The target is integration host factor subunit alpha from Dinoroseobacter shibae: MAEKTLTRMDLSDAVFREVGLSRNESAQLVESILTHMSDALVRGESVKISSFGTFSVRDKSARIGRNPKTGEEVPIHPRRVLTFRPSHLMKERVANGNRNR

The starting design is a 94-residue minibinder: SKMEMLIALLFVLHLAKKFGGKIDKKALRKYLKLIESGEDDEEKVAKAILAVFDSVRESAKMTKKDFKEGAKSFDEIVAEEAGMEPELEYDDNQ

Structure prediction before any mutation:
């Protein structure tokens, strides 16, 4: 398994190192940002990352599953998933960075 | 708003951490000053954060694929905080 997922602590470390806030201030800033985003998304609102894109909530459709132990049909409830859509500006900027022309 | 500017900053810092990119400190300080002043000129704010992003993109030699992976990785952190599942799709809207 080669999953390299950054965590909240990795974000706090980045703030500490790059912005120069104390470790406590860095953790509080990251928490404030993530809580703001989380609260908005839980309400079903989008969160714009200025110039980079938008996080949006999508509802996954209900479907019928099957319990493998009993063979019984089991409803799978709708779930909410988070999607990211890059801005038009960012899509062009990353593409241009790949071309040296 | 200041929160939107902070979110964008955190996103760029995430990319720098994930891919080992270097932040141009002058570009960063300029952006931080815009946050402190409450700058509301969206074009000026965009140029400032993109300069910070460009320093990361160039130093880490980020590809389009890397950006998708970075956005997905950031999405995973946010989704965990919100109690949601991350979406694997990268919506490349035309």

The site is largely hydrophobic. The binder's first helix lies against target Leu11, Ile33, Met37, Ile49 and Phe52, while its third and fourth helices reach target Phe55, Leu82, Phe84, Met90 and Val94. A short binder strand pairs with the target's backbone at Leu82, and target Arg8, Asp13, Glu18 and Arg93 offer salt bridges. All structures and changes in binding here come from computation, not measurement.

What is the expected affinity change for a binder with M3Y and A82L?

A decrease from the starting design. Tyr3, in the first helix, adds target Ser32 to its contacts with Ile33 and His36, and Leu82, in the fourth, gains target Leu41. But binder Ile7 and Phe11 both lose target Ile49, so the extra bulk may disturb how the first helix sits.

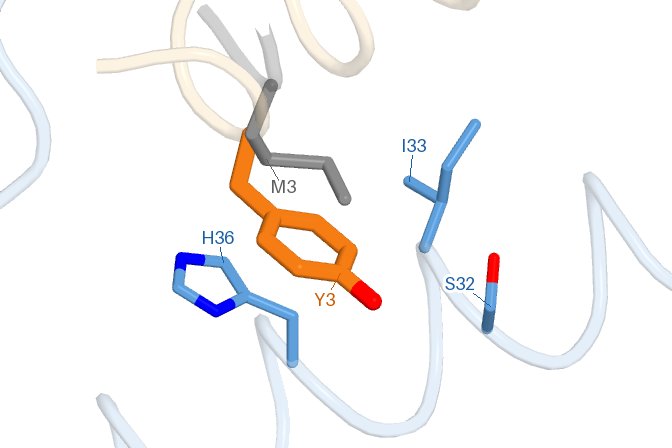
M3Y beside target Ser32, Ile33 and His36, with the old side chain gray, the new one orange and target residues blue. The close-ups each come from a single predicted structure, whose polar contacts are dashed; a bond that most other predictions lack is treated as absent in the text.

After M3N and A71Y, how well does this binder bind?

Probably about as well as before, by prediction. Asn3 hydrogen-bonds to target His36 but gives up methionine's contact with Ile33. In the fourth helix, Tyr71 keeps target Phe84 and reaches Pro86. The gains may simply offset the lost packing.

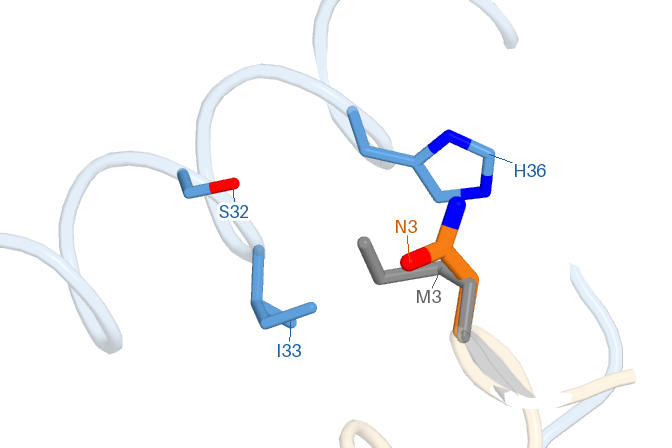
M3N with target Ser32, Ile33 and His36.

Are K64T and E81F expected to increase affinity for the target?

No; little change is expected. Both lie in the fourth helix. Thr64 only grazes target Val94, where lysine rested, and Phe81 trades a salt bridge with target Arg8 for packing along Arg8, Leu34, Thr35 and Ser38, which may compensate.

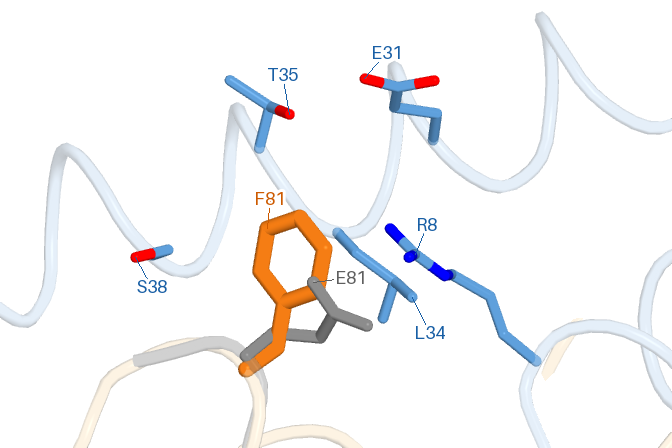
E81F with target Arg8, Glu31, Leu34, Thr35 and Ser38.

Could you check whether E81W with M84V gives the target a stronger partner than the best design so far?

No, an equivalent one is predicted. Trp81 loses the salt bridge but spreads over target Arg8, Glu31 and Leu34 and hydrogen-bonds to Thr35. In the following loop, Val84 meets target Arg79, abandoning methionine's contacts with Leu41, Val42, Val57 and Arg80. One substitution could be masking the other.

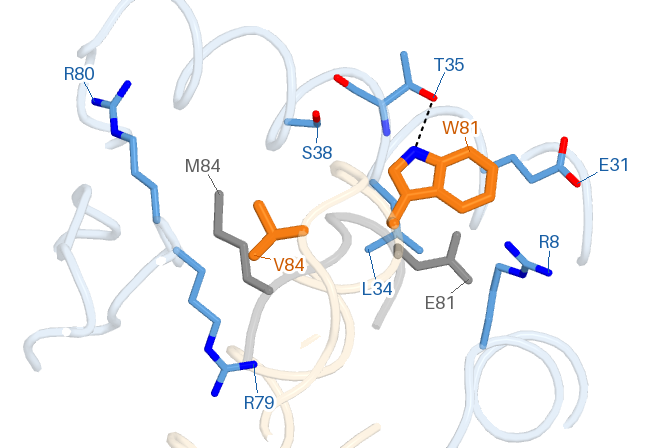
E81W and M84V with target Arg8, Glu31, Leu34, Thr35, Ser38, Arg79 and Arg80.

What affinity change is expected from L50N and N93D?

None to speak of. In the third helix, Asn50 exchanges leucine's contact with target Leu89 for a hydrogen bond to Ser51 and contact with Arg93, suggesting that this spot tolerates polarity. In the binder's tail, Asp93 loses only faint contacts with target Arg85 and Lys91.

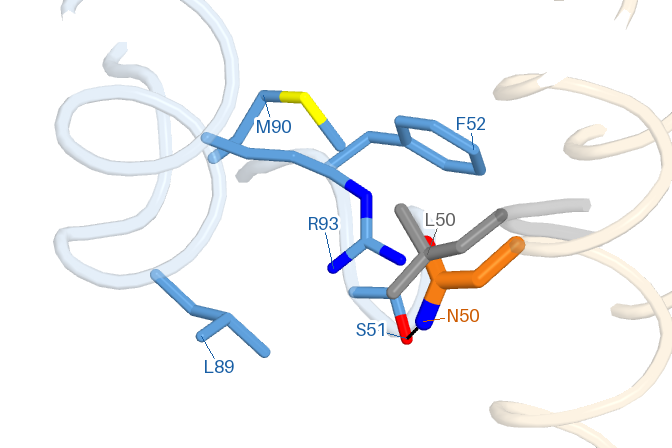
L50N with target Ser51, Phe52, Leu89, Met90 and Arg93.

How well does the binder bind after L28H and S73Y?

About as well as before, the prediction says. His28, in the second helix, hydrogen-bonds to the backbone of target Glu18, a residue the leucine leaned against. In the fourth, Tyr73 hydrogen-bonds to target Asp10 and the backbone of Leu6, which serine hardly reached. Such bonds may only repay the cost of displacing water.

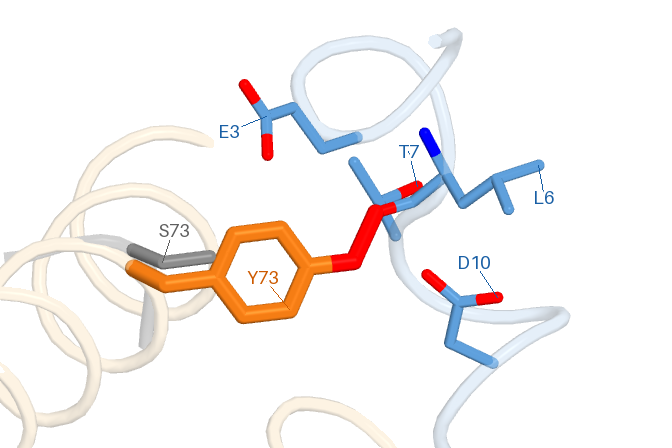
S73Y with target Glu3, Leu6, Thr7 and Asp10.

Is the pair L32I and D92Q expected to raise affinity?

No; it is expected to stay about level. Ile32, in the second helix, nearly loses leucine's contact with target Val19. Gln92 hydrogen-bonds to target Lys91 where aspartate had no lasting partner, but a bond from the tail may be worth little.

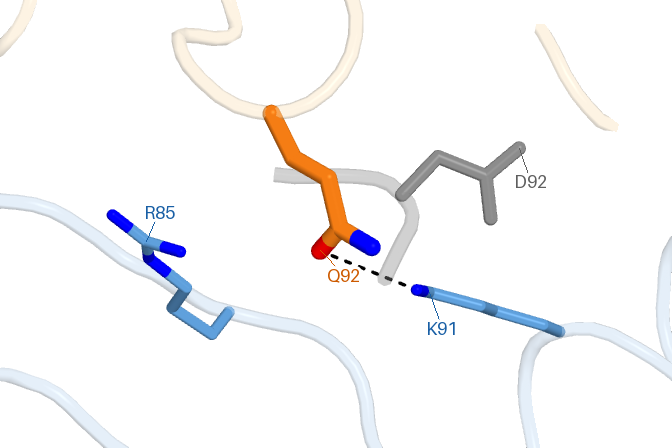
D92Q near target Arg85 and Lys91, with the old binder laid onto the new pose.

Would F53W with I77T give the target a stronger partner?

No, probably a weaker one, though the prediction leaves some doubt. Trp53, in the third helix, keeps target Phe52 and Met90 but loses Val94. Thr77, in the fourth, replaces isoleucine's packing against target Leu6, Thr7, Leu11 and Leu34 with a hydrogen bond to the Leu6 backbone. Either loss of hydrophobic contact could be responsible.

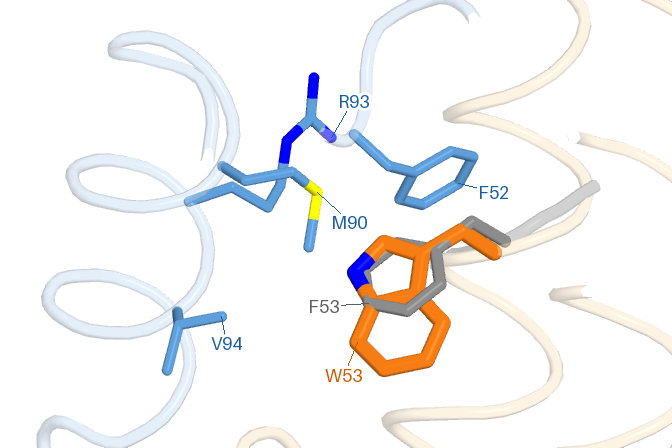
F53W with target Phe52, Met90, Arg93 and Val94.

What is the expected affinity change with K25Y and D91W?

Essentially none. Tyr25, in the second helix, turns a salt bridge with target Glu18 into a hydrogen bond and packing. In the tail, where aspartate made only glancing contact, Trp91 lies against target Phe84 and Pro86 and bonds to the Phe84 backbone. The contacts do not explain why this brings no gain.

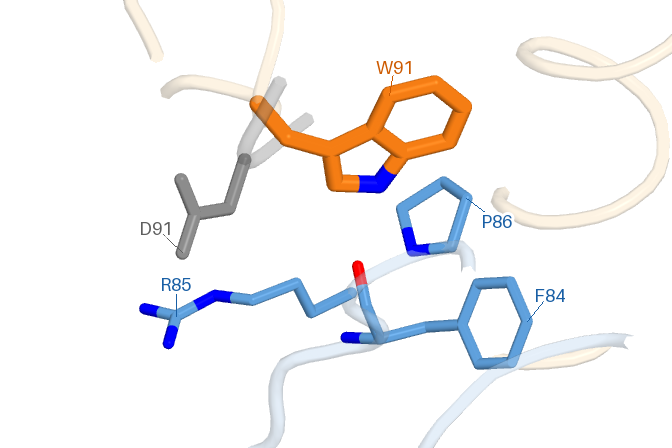
D91W with target Phe84, Arg85 and Pro86.

After L13W and E81H, how well does the design bind?

Less well than before, by prediction. Trp13 keeps target Val15 but shifts from Ala14 and Glu18 to Val19, and other first-helix contacts rearrange. His81 replaces the salt bridge with hydrogen bonds to target Arg8, Glu31 and Thr35. Since other trials tolerate changes at binder position 81, the bulky tryptophan is the likelier cause, though it is not tested alone.

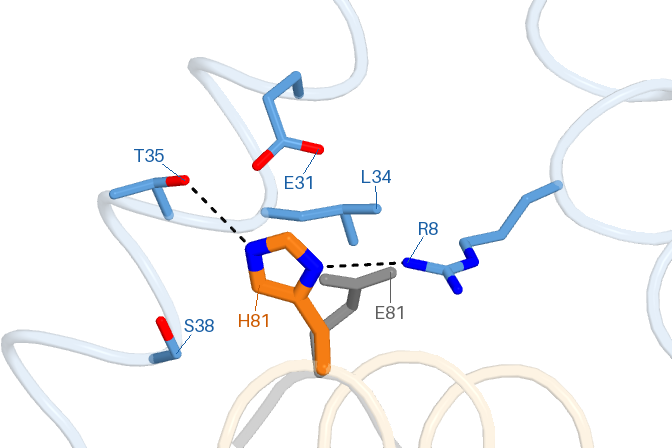
E81H with target Arg8, Glu31, Leu34, Thr35 and Ser38.

Are I7F and P86I expected to increase affinity?

No; a decrease is expected. Phe7 keeps target Ile33, Met37 and Ile49 and adds Val47 and Phe55, yet binder Phe11 loses target Ile49 and binder Phe53 loses target Phe52. In the strand, Ile86 loses proline's light touch on target Leu82. The new ring may crowd its neighbors, or the proline may help shape the strand.

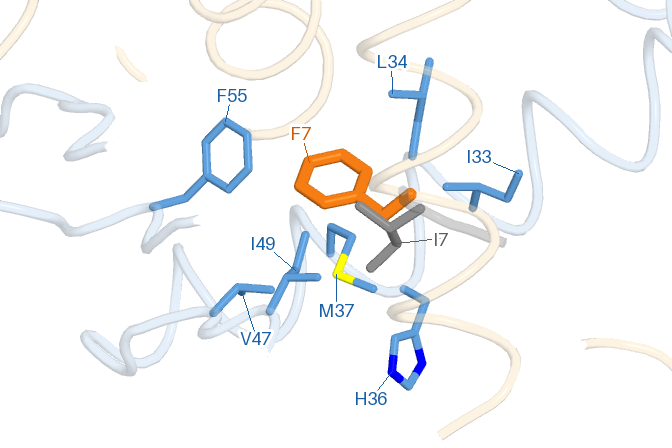
I7F with target Ile33, Leu34, His36, Met37, Val47, Ile49 and Phe55.

Could you check whether L50D with T63S makes a stronger partner?

No, a comparable one is predicted. Asp50 leaves target Leu89, hydrogen-bonds to Ser51 and forms a salt bridge with Arg93. Ser63, in a loop, loses marginal contacts with target Val94 and Asn98. As with asparagine, polar contacts at binder position 50 seem an even trade for leucine's packing.

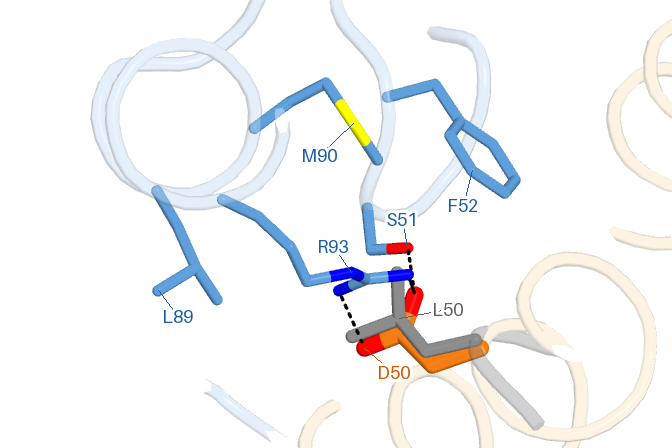
L50D with target Ser51, Phe52, Leu89, Met90 and Arg93.

What affinity change is expected for the variant with A8K and Y90W?

A slight increase, and both substitutions are carried forward. In the first helix, Ala8 touched only target Phe52; lysine's long chain also reaches Ile49 and hydrogen-bonds to Ser50, as binder Glu4 now does. In the tail, Trp90 settles against target Pro86 and Lys91, where tyrosine had no stable hold. Either change could supply the gain.

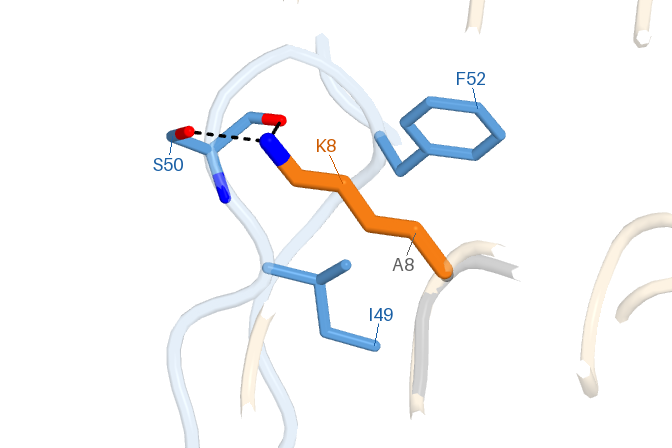
A8K with target Ile49, Ser50 and Phe52.

With K18Y and F67W added, how well does this binder bind?

About as well as the best design so far, by prediction. Tyr18, in the first helix, keeps target Leu6 and adds Lys4. Trp67, in the fourth, adds target Phe84 to Pro86, Met90 and Val94. Binder Glu4 loses its hold on target Ile49 and Ser50, perhaps offsetting the wider aromatic contact.

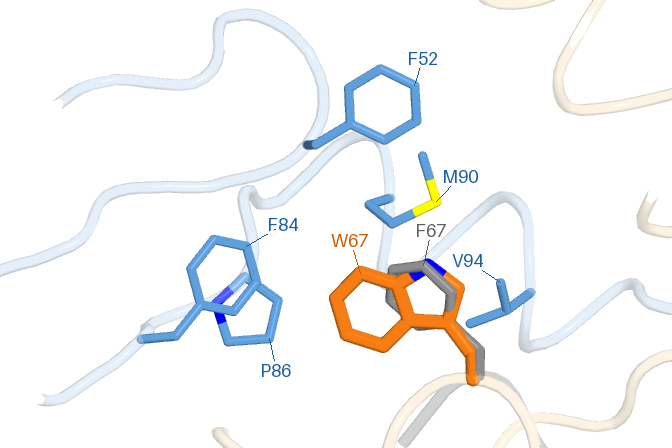
F67W with target Phe52, Phe84, Pro86, Met90 and Val94.

Are K8N and D75L expected to strengthen binding?

No; no real change is expected. The shorter Asn8 still touches target Ile49 and Phe52, but neither it nor binder Glu4 bonds to target Ser50. Leu75, in the fourth helix, adds target Leu82 to aspartate's contacts with Phe55 and Phe84. A loss and a gain may be cancelling.

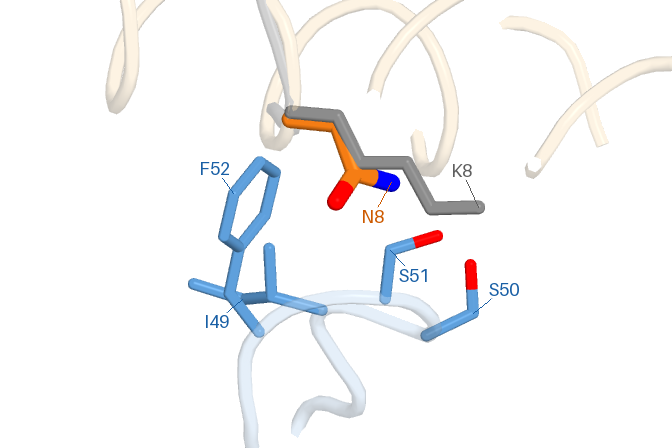
K8N with target Ile49, Ser50, Ser51 and Phe52.

Do A71V and W90Y give the target a stronger partner than the best design so far?

No, a weaker one is predicted. Val71 touches target Phe84 just as alanine does, while Tyr90 keeps target Pro86 but loses Lys91. The smaller ring may cover too little, or valine, whose branching suits helices poorly, may fit badly.

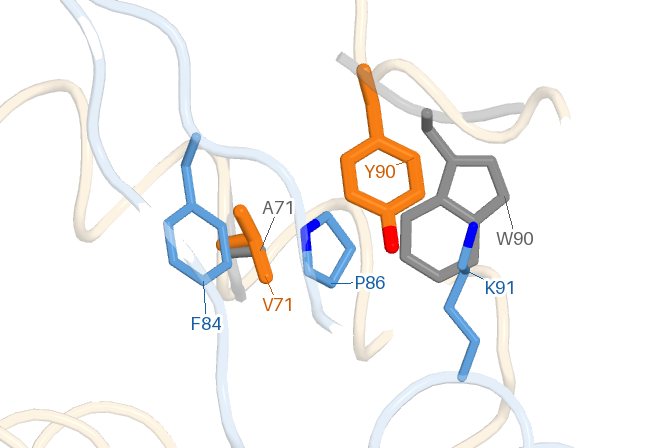
W90Y and A71V with target Phe84, Pro86 and Lys91.

What is the expected affinity change with K8A and E81K?

Hardly any. Ala8 gives up target Ile49 and Ser50. Lys81 sits near the like charge of target Arg8, but finds a salt bridge with Glu31 and a hydrogen bond to Thr35. These may compensate, or binder Lys8 may contribute little in the first place.

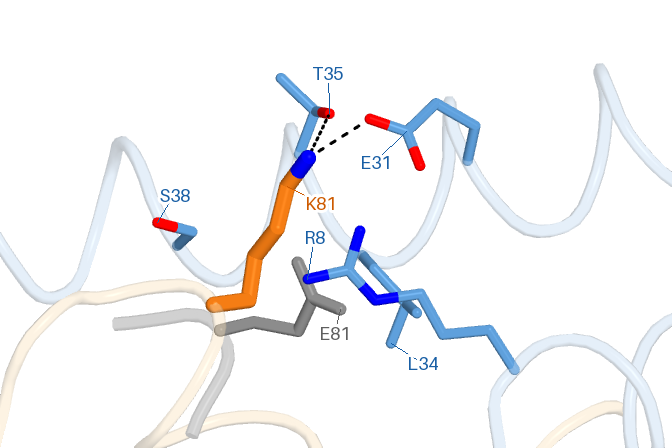
E81K with target Arg8, Glu31, Leu34, Thr35 and Ser38.

After A71S and D75L, how well does this binder bind?

Better than before, by prediction, and both substitutions are kept. Ser71 stays against target Phe84, like alanine. Leu75 removes a charge from beside target Phe55 and Phe84 and again reaches Leu82. That hydrophobic match is a plausible cause, perhaps hidden earlier by K8N, although a contribution from serine cannot be excluded.

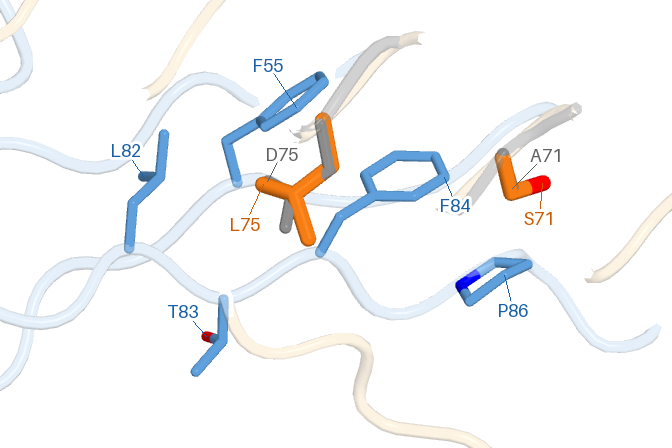
D75L and A71S with target Phe55, Leu82, Thr83, Phe84 and Pro86.

Are F67L and K72Q expected to increase affinity?

Yes, a slight increase is expected, and both are carried forward. Leu67 keeps target Met90 and Val94 and exchanges Pro86 for Lys91. Binder position 72, also in the fourth helix, has no lasting target contact before or after. Binder Glu87 gains a salt bridge with target Arg58, but the contacts offer no clear explanation.

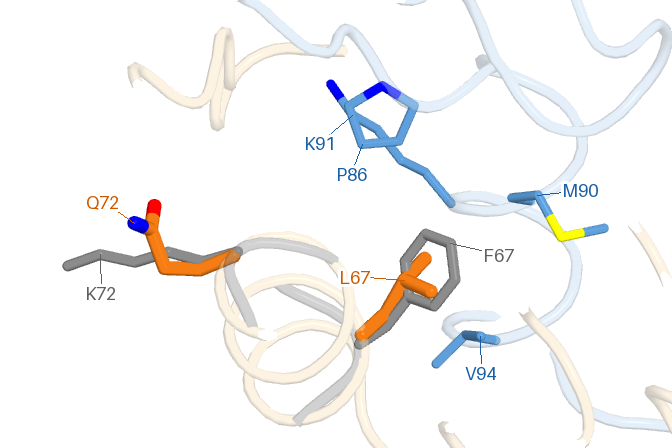
F67L and K72Q with target Pro86, Met90, Lys91 and Val94.

The best design overall carries A8K, F67L, A71S, K72Q, D75L and Y90W. It is predicted to bind far better than the start, and its interface is modelled with confidence.

Its sequence is: SKMEMLIKLLFVLHLAKKFGGKIDKKALRKYLKLIESGEDDEEKVAKAILAVFDSVRESAKMTKKDLKEGSQSFLEIVAEEAGMEPELEWDDNQ

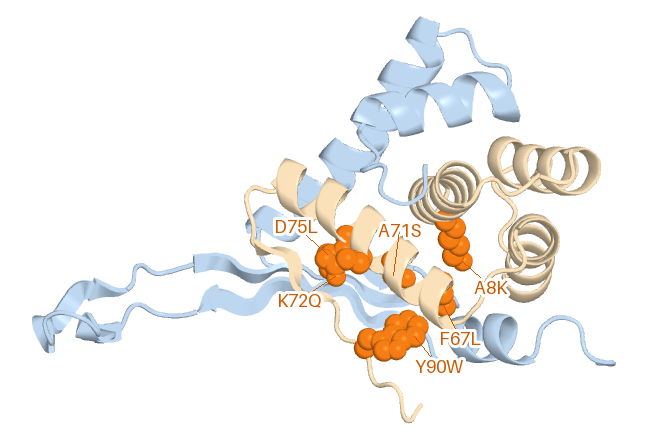
The whole final complex, with the target pale blue, the binder pale orange and side chains that differ from the start as orange spheres.

What does this target want from a binder?

The predictions favor a broad hydrophobic face with closely fitted side chains. Binder Met3, Leu6, Ile7 and Leu10 cover the area around target Ile33 and Met37, and binder Phe11, Val12 and Ile49 gather on target Phe52. Binder Phe53 and Leu67 meet target Met90 and Val94, while binder Ile77 meets target Leu6, Leu11 and Leu34. Because substitutions come in pairs, individual preferences are inferences, but they point to leucine at binder position 75 against target Phe55, Leu82 and Phe84, a small residue such as serine at binder position 71, and tryptophan at 90.

Around that face, the favored design keeps its strand paired with the target's backbone, bonds Glu4 and Lys8 to target Ser50, and sets Lys17, Lys25 and Asp54 against target Asp13, Glu18 and Arg93. Binder positions 50 and 81 appear to accept varied chemistry. The predictions advise caution with aromatic bulk at binder positions 3, 7 and 13, with Val71 combined with Tyr90, and probably with Trp53 combined with Thr77. A larger side chain that touches more of the target often brings no predicted gain when its neighbors lose their own contacts.